Designing a minibinder against a Citrobacter type III secretion chaperone

The target was a type III secretion system chaperone from Citrobacter.

Target sequence: MDSSTHSTLLLERLFSAYGSPGFTESAENQYILETDNILFYFFDEPEQSELYIQADVAEYTATETTEALIALLKMNHLWDATEGGIIGLSVENNAFTYTYKIQYPLAESDDYDEYLIDLLPEIIRCIQYARSKLSDF

Starting binder sequence: GYYLSPSRRKELTEIQARKLKRLAEEAGVSEAQLEAAEEVLEEVVDFALDKFSEPDQVPHYLFRARRRLVKKAKKGFSTVEEFREAMREMRASQ

Modelled complex:
């Protein structure tokens, strides 16, 4: 299965699980899913066999406490609370971000559909946790 | 491979045990099954760190490994040797 077919199957599975109007194509190889008060962007990069999942976690207001920033850094440590994604800061958008990269095809055909469907709820949990840490401090 | 000091490997293994426990509780896996599955986590972490050189590949493998252990427990796996064999099969496909 080539990479464009594999990516299409993954995206079709997400479309089926979330349906319209929650999941829309916004540009070529670019999709938006809004769920659980998170706006997800999916960028399909078939030439590199990569799919990127990105979301804004929260606005960066420069009023965040040291404790909140430390909590976000701890999430990245050994992937403790990111499940493989990265919490970052987009200076262009003044936003804390979450970025997850999927390299496809995966090394084995062990349920690519199941992988992404199982993973997205965990990404949502990660983002919600980050938001709560930014609120707590 | 992806190098981690022994203390960081231990820390990563403890993180996997915490995540496995949460997943097992959600799936209704018994404490005895969880204890048996936990015994193979060090081997799973060691393989992931030795096999993959790209840092994002390590957590991808560990995520799949935890779900495989719980899936096997739900099918009745209950001994360390059964879980070790399940992970041996997964390693062979990498």
């Amino acid at each position: 299965m080539d990479s464009s077919t594999h990516s299409t199957l993954l995206l079709e599975r997400l479309f089926s699980a979330y349906g319209s109007p929650g999941f829309t194509e916004s540009a070529e190889n670019q999709y938006i899913l809004e769920t659980d008060n998170i706006l997800f962007y999916f960028f399909d990069e078939p030439e590199q066999s990569e799919l990127y999942i990105q979301a804004d976690v929260a606005e960066y207001t420069a009023t965040e406490t040291t404790e909140a920033l430390i909590a976000l850094l701890k999430m990245n440590h050994l992937w403790d609370a990111t499940e493989g994604g990265i919490i970052g800061l987009s200076v262009e958008n003044n936003a804390f971000t979450y970025t997850y990269k999927i390299q496809y095809p995966l090394a084995e055909s062990d349920d690519y559909d199941e992988y992404l469907i199982d993973l997205l709820p965990e990404i949502i949990r990660c983002i919600q946790y980050a938001r709560s840490k930014l609120s707590d401090f | 491979g992806y190098y981690l000091s022994p203390s960081r490997r231990k820390e990563l293994t403890e993180i996997q045990a915490r995540k496995l426990k949460r997943l097992a509780e959600e799936a209704g896996v018994s404490e005895a099954q969880l204890e048996a599955a936990e015994e193979v986590l060090e081997e799973v972490v060691d393989f992931a760190l030795d096999k993959f050189s790209e840092p994002d590949q390590v957590p991808h493998y560990l995520f799949r490994a935890r779900r495989r252990l719980v899936k096997k427990a739900k099918k009745g796996f209950s001994t360390v040797e059964e879980f070790r064999e399940a992970m041996r099969e997964m390693r062979a496909s990498q």

All structures here were computed, so every effect on binding is a prediction and not a measurement.

Round 1 tried E54S. Next to the starting sequence, this variant was predicted to bind about equally well. Binder position 54 sat in a loop, where neither glutamate nor serine kept in contact with the target. The starting design remained the parent sequence, the one on which the next mutations were made.

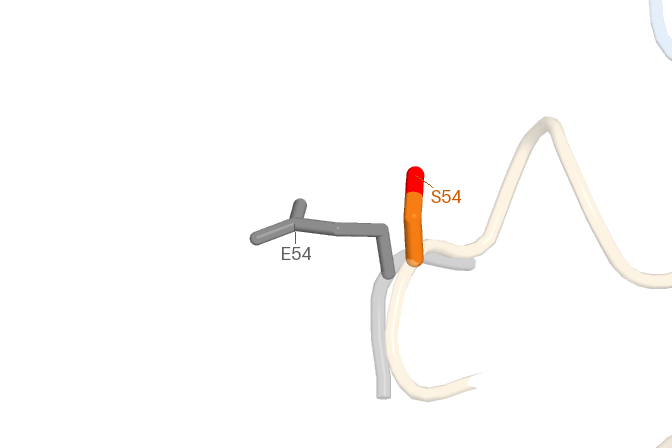
E54S, with the old side chain in gray and the new one in orange; target residues, blue in close-ups, are too distant to be drawn here. Each close-up shows one of several predicted models, with close polar atoms joined by dashes; only those that persist from model to model count as bonds in the text.

Carrying D56A/F63Y/R67A in helix 3, the round 2 design was expected to be a weaker binder than the parent sequence, and was set aside. The alanines removed salt bridges from D56 to target K101 and from R67 to target D118. Binder Y63 gained a hydrogen bond to the backbone of target D118 but lost the phenylalanine's contact with target Y115. Binder E54 took over the pairing with K101, apparently without making up for the combined losses.

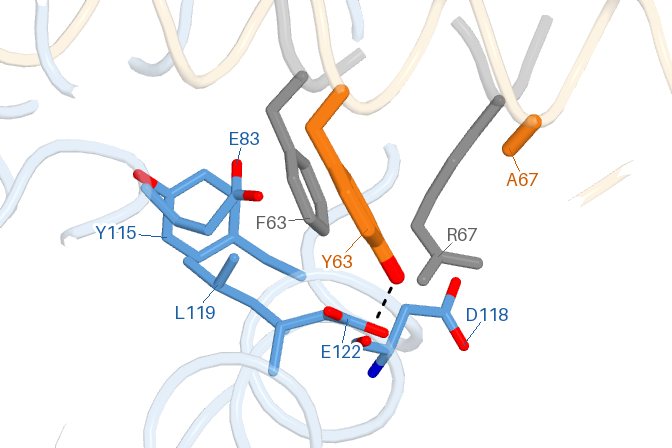
F63Y and R67A with target E83, Y115, D118, L119 and E122.

When K19H was introduced in round 3, the modelled complex was tighter. In helix 1, the lysine had hydrogen bonded to the backbone of target W79 and D80 and formed a salt bridge with target E83. Histidine kept only the bond to D80, so the contacts did not explain the gain. K19H joined the parent sequence.

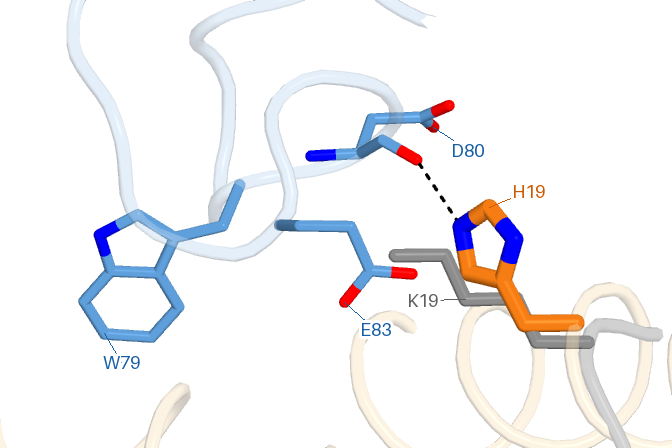
K19H with target W79, D80 and E83.

Round 4's R22W/P55Y/F63T variant was one to drop, with far worse predicted binding. In helix 1, W22 gave up the arginine's salt bridge to target E122 and only grazed target R125. In helix 3, Y55 settled against target W79, while T63 hydrogen bonded to target E83 but left the patch of target Y115, D118, L119 and E122 that F63 had covered. Losing that broad aromatic contact was a plausible cost, though it was not tested alone.

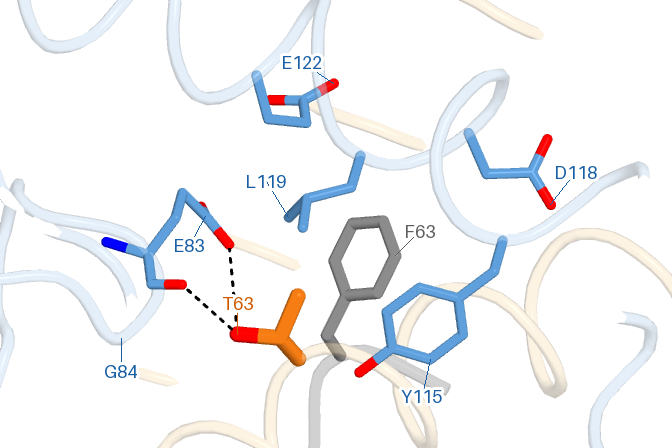
F63T with target E83, G84, Y115, D118, L119 and E122.

In round 5, the H60N form of the binder was computed to grip the target about as tightly as the parent sequence. The helix 3 histidine had only brushed target Y100 and Y115. Asparagine made a hydrogen bond to Y100, and binder D56 leaned on target K101, but this brought no clear benefit and the parent sequence stood.

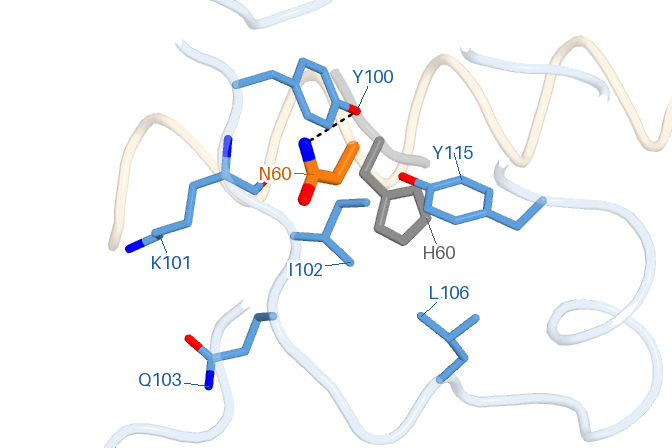
H60N with target Y100, K101, Q103, L106 and Y115.

In round 6's H19Y variant, the predicted interaction was roughly preserved. Where histidine had bonded only to the backbone of target D80, tyrosine also reached the backbone of target W79, T82 and E83 and rested against that loop. Once again, a richer set of contacts at this position brought no advantage, and H19 stayed.

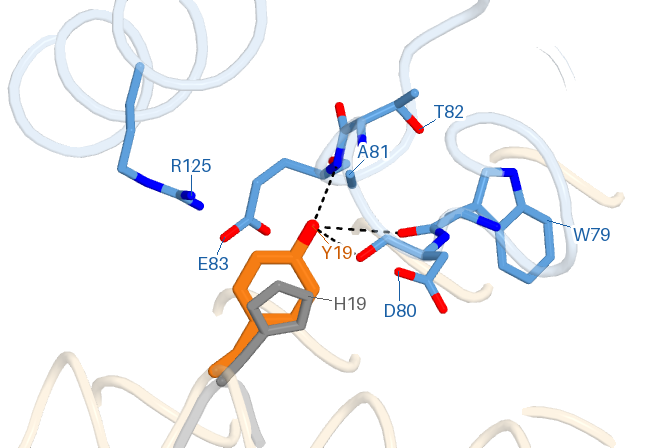
H19Y with the target's W79 to E83 stretch and R125.

Round 7 tried H60N/R67M/S93A, which was predicted to bind better than the parent sequence. Binder N60 lay against target Y100 and hydrogen bonded to it and to the backbone of target K101. M67 kept the arginine's contact with target D118, minus the salt bridge. In helix 4, A93 traded the serine's hydrogen bond to target E108 for packing against target A107 and E108, and binder R64 gained a salt bridge to target D111. Since H60N alone had been neutral, the gain probably needed at least one of the other mutations. All three were carried forward.

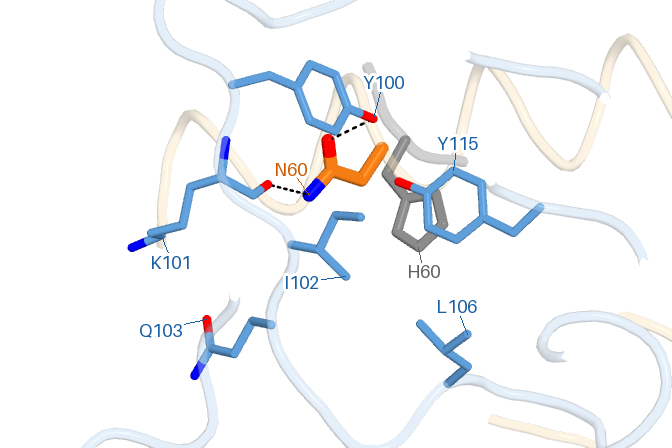
H60N beside target Y100, K101, I102, Q103, L106 and Y115.

With E11L/R64E/R66L, the round 8 design was expected to be a far weaker binder, and was discarded. It could not be placed reliably on the target, so its contacts were unknown. In the parent sequence, E11 of helix 1 had hydrogen bonded to target H77, while R64 and R66 of helix 3 had paired with target D111 and E83. Stripping out those polar contacts and putting a negative charge near an acidic surface could both have hurt.

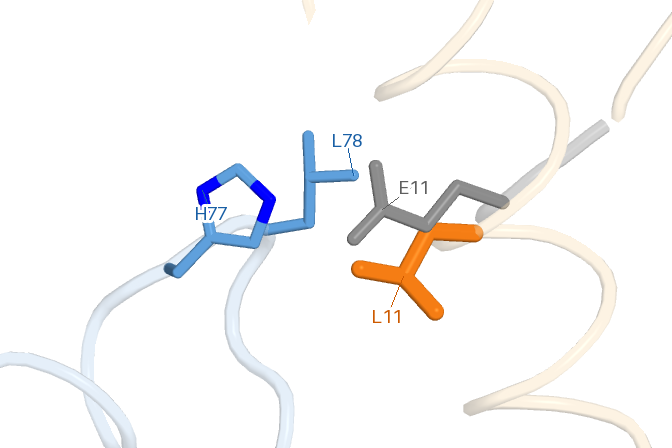
E11L laid onto the parent's pose, with target H77 and L78.

When round 9 introduced L12E/Q57V/P59D, the predicted complex was far weaker, and again no trustworthy arrangement emerged. Binder L12 in helix 1 and P59 in helix 3 had both rested on target W79, whereas Q57 had only skimmed target Q103. Carboxylates are costly to bury and likely suited the tryptophan's surroundings poorly. None of the mutations was kept.

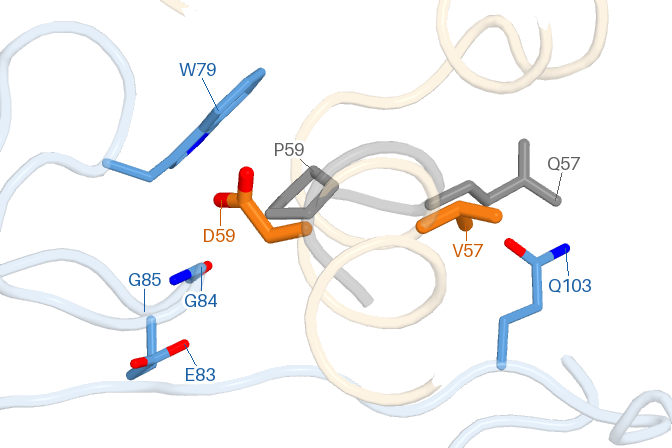
P59D and Q57V laid onto the parent's pose, with target W79, E83, G84, G85 and Q103.

The P59W variant of round 10 was another to drop, as it was computed to bind worse. Tryptophan retained the proline's contacts with target W79 and G84 and added target E83. Some neighboring contacts appeared, but binder L4 came away from target L78 and binder L12 from target W79. The bulky ring may have disturbed the surrounding hydrophobic packing.

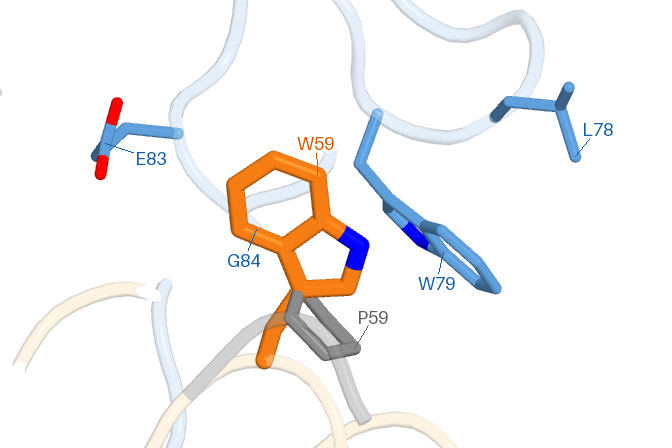
P59W with target L78, W79, E83 and G84.

In round 11, the P59R form was predicted to grip less tightly and was passed over. Arginine also lay against target W79 and G84, adding a hydrogen bond to the G84 backbone. Binder N60 and R64 found new hydrogen bonds, but N60 lost its packing against target Y100, R64 its salt bridge to target D111, and binder Y2 its contact with W79. A charged tip perhaps fitted poorly in this largely nonpolar spot.

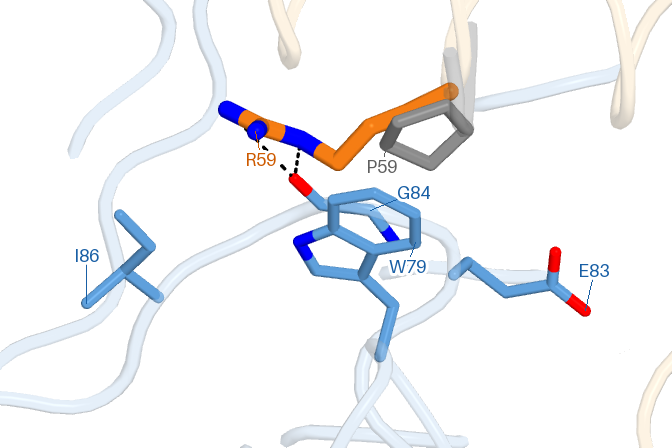
P59R with target W79, E83, G84 and I86.

In round 12's R64H variant, the modelled interaction was weakened. Arginine had paired with target D111 and lain along target Y115, whereas histidine touched and hydrogen bonded to the target loop at A107 and S109. Binder K71 switched its salt bridge from target E114 to D111. This acidic region seemed to prefer a long, positive side chain, and R64 was retained.

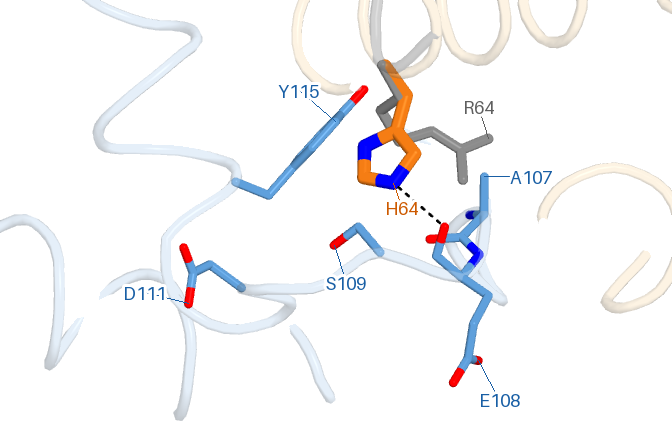
R64H with target A107, E108, S109, D111 and Y115.

Round 13 tried E11N, and next to the parent sequence its predicted binding was far worse. Asparagine still touched target L78 but lost the hydrogen bond to target H77. Binder R8 also let go of H77, and binder R22 and N60 lost polar links to target E83 and Y100, respectively. Glutamate's reach or charge probably helped seat helix 1, so E11 stayed.

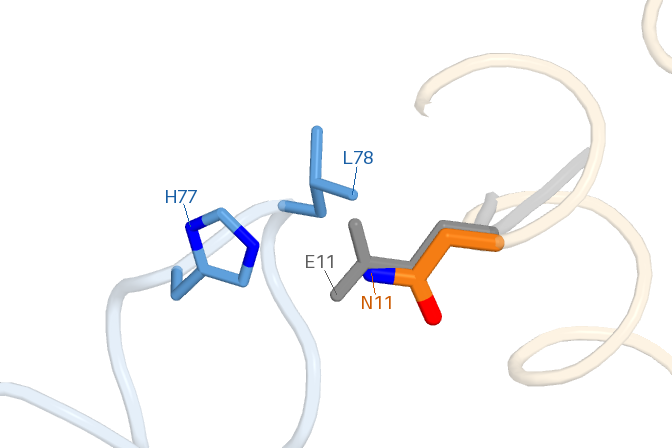
E11N with target H77 and L78.

Carrying R8L/N60W/F63M, the round 14 design was expected to be a much weaker binder and was rejected. The binder moved on the target, and none of the new side chains held a stable contact. Previously, R8 had touched target H77, N60 had bonded to target Y100 and K101, and F63 had covered the target helix around L119. The shift could not be assigned to any one mutation.

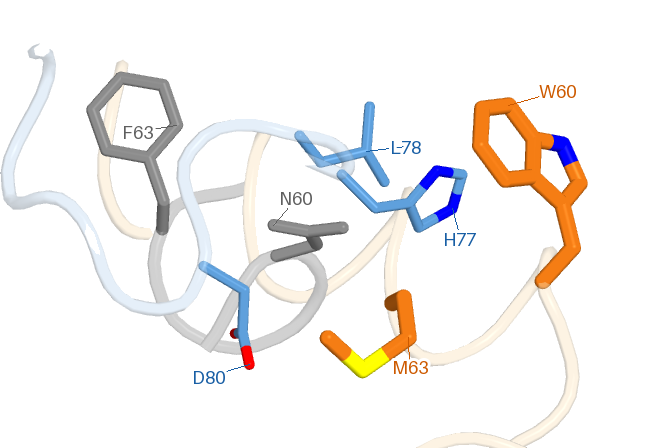
N60W and F63M, with the parent binder laid onto the new pose beside target H77, L78 and D80.

When Q57S/P59I/F63R was introduced in round 15, the computed complex was far weaker, leaving the parent sequence unchanged. Binder S57 made no lasting contact, and I59 kept target W79 and G84 while adding E83. R63 retained only target L119 from the phenylalanine's patch, and binder N60 lost its hydrogen bond to target Y100. The missing ring was again a suspect, though the other mutations may have contributed.

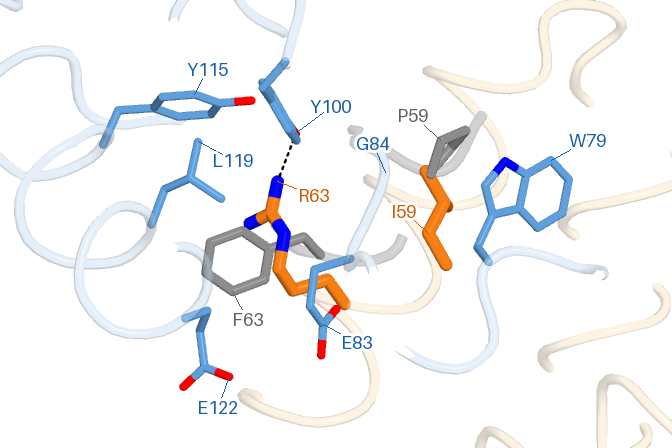
F63R and P59I with target W79, E83, G84, Y100, Y115, L119 and E122.

Round 16's P59M variant was a keeper, predicted to bind better. Like proline, methionine rested on target W79 and G84. Binder R8 gained contact with target L78, P55 with target W79, and N60 with the backbone of target Q103, while binder V58 and N60 stopped packing against W79 and Y100, respectively. P59W had made the same gains, so they alone could not explain the result. A flexible, uncharged side chain may have filled the site while letting binder Y2, L4 and L12 stay in place.

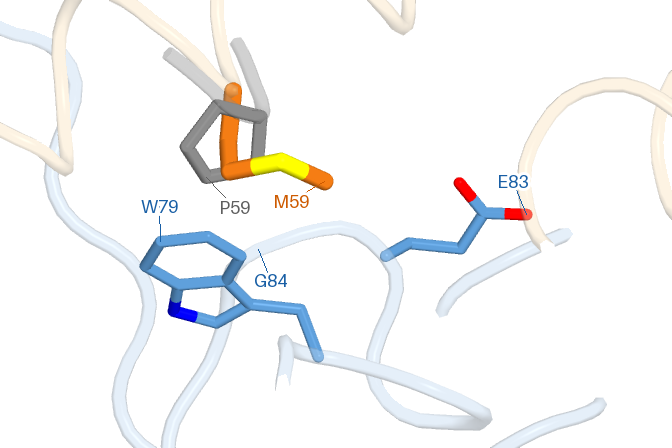
P59M with target W79, E83 and G84.

The best design overall carried K19H/P59M/H60N/R67M/S93A and was predicted to bind far better than the starting sequence.

Final sequence: GYYLSPSRRKELTEIQARHLKRLAEEAGVSEAQLEAAEEVLEEVVDFALDKFSEPDQVMNYLFRARMRLVKKAKKGFSTVEEFREAMREMRAAQ

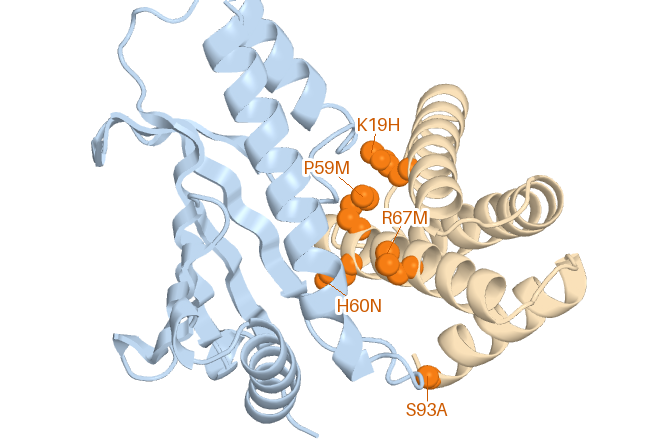
The final complex, with the target in pale blue, the binder in pale orange and the mutated side chains as orange spheres.

The predictions favored a binder that surrounded target L78 and W79 with hydrophobic side chains, here Y2, L4, L12, I15 and M59. At binder position 59, methionine beat proline, while bulky tryptophan and charged arginine did worse. Nearby, they favored glutamate at binder position 11 to reach target H77, and histidine or tyrosine over lysine at 19.

Along helix 3, the preferred design placed F63 against the target helix from Y115 to E122. Every variant that replaced it fared worse, although always alongside other mutations. A small polar N60 bonding to the target strand at Y100 and K101 was favored in combination with M67 and A93. Around the edge, positive binder residues met the target's acidic surface, with the clearest evidence for R64 near target D111. The predictions argued against swapping out E11 or R64, crowding or charging the site beside target W79, and assuming that extra contacts alone make a better binder.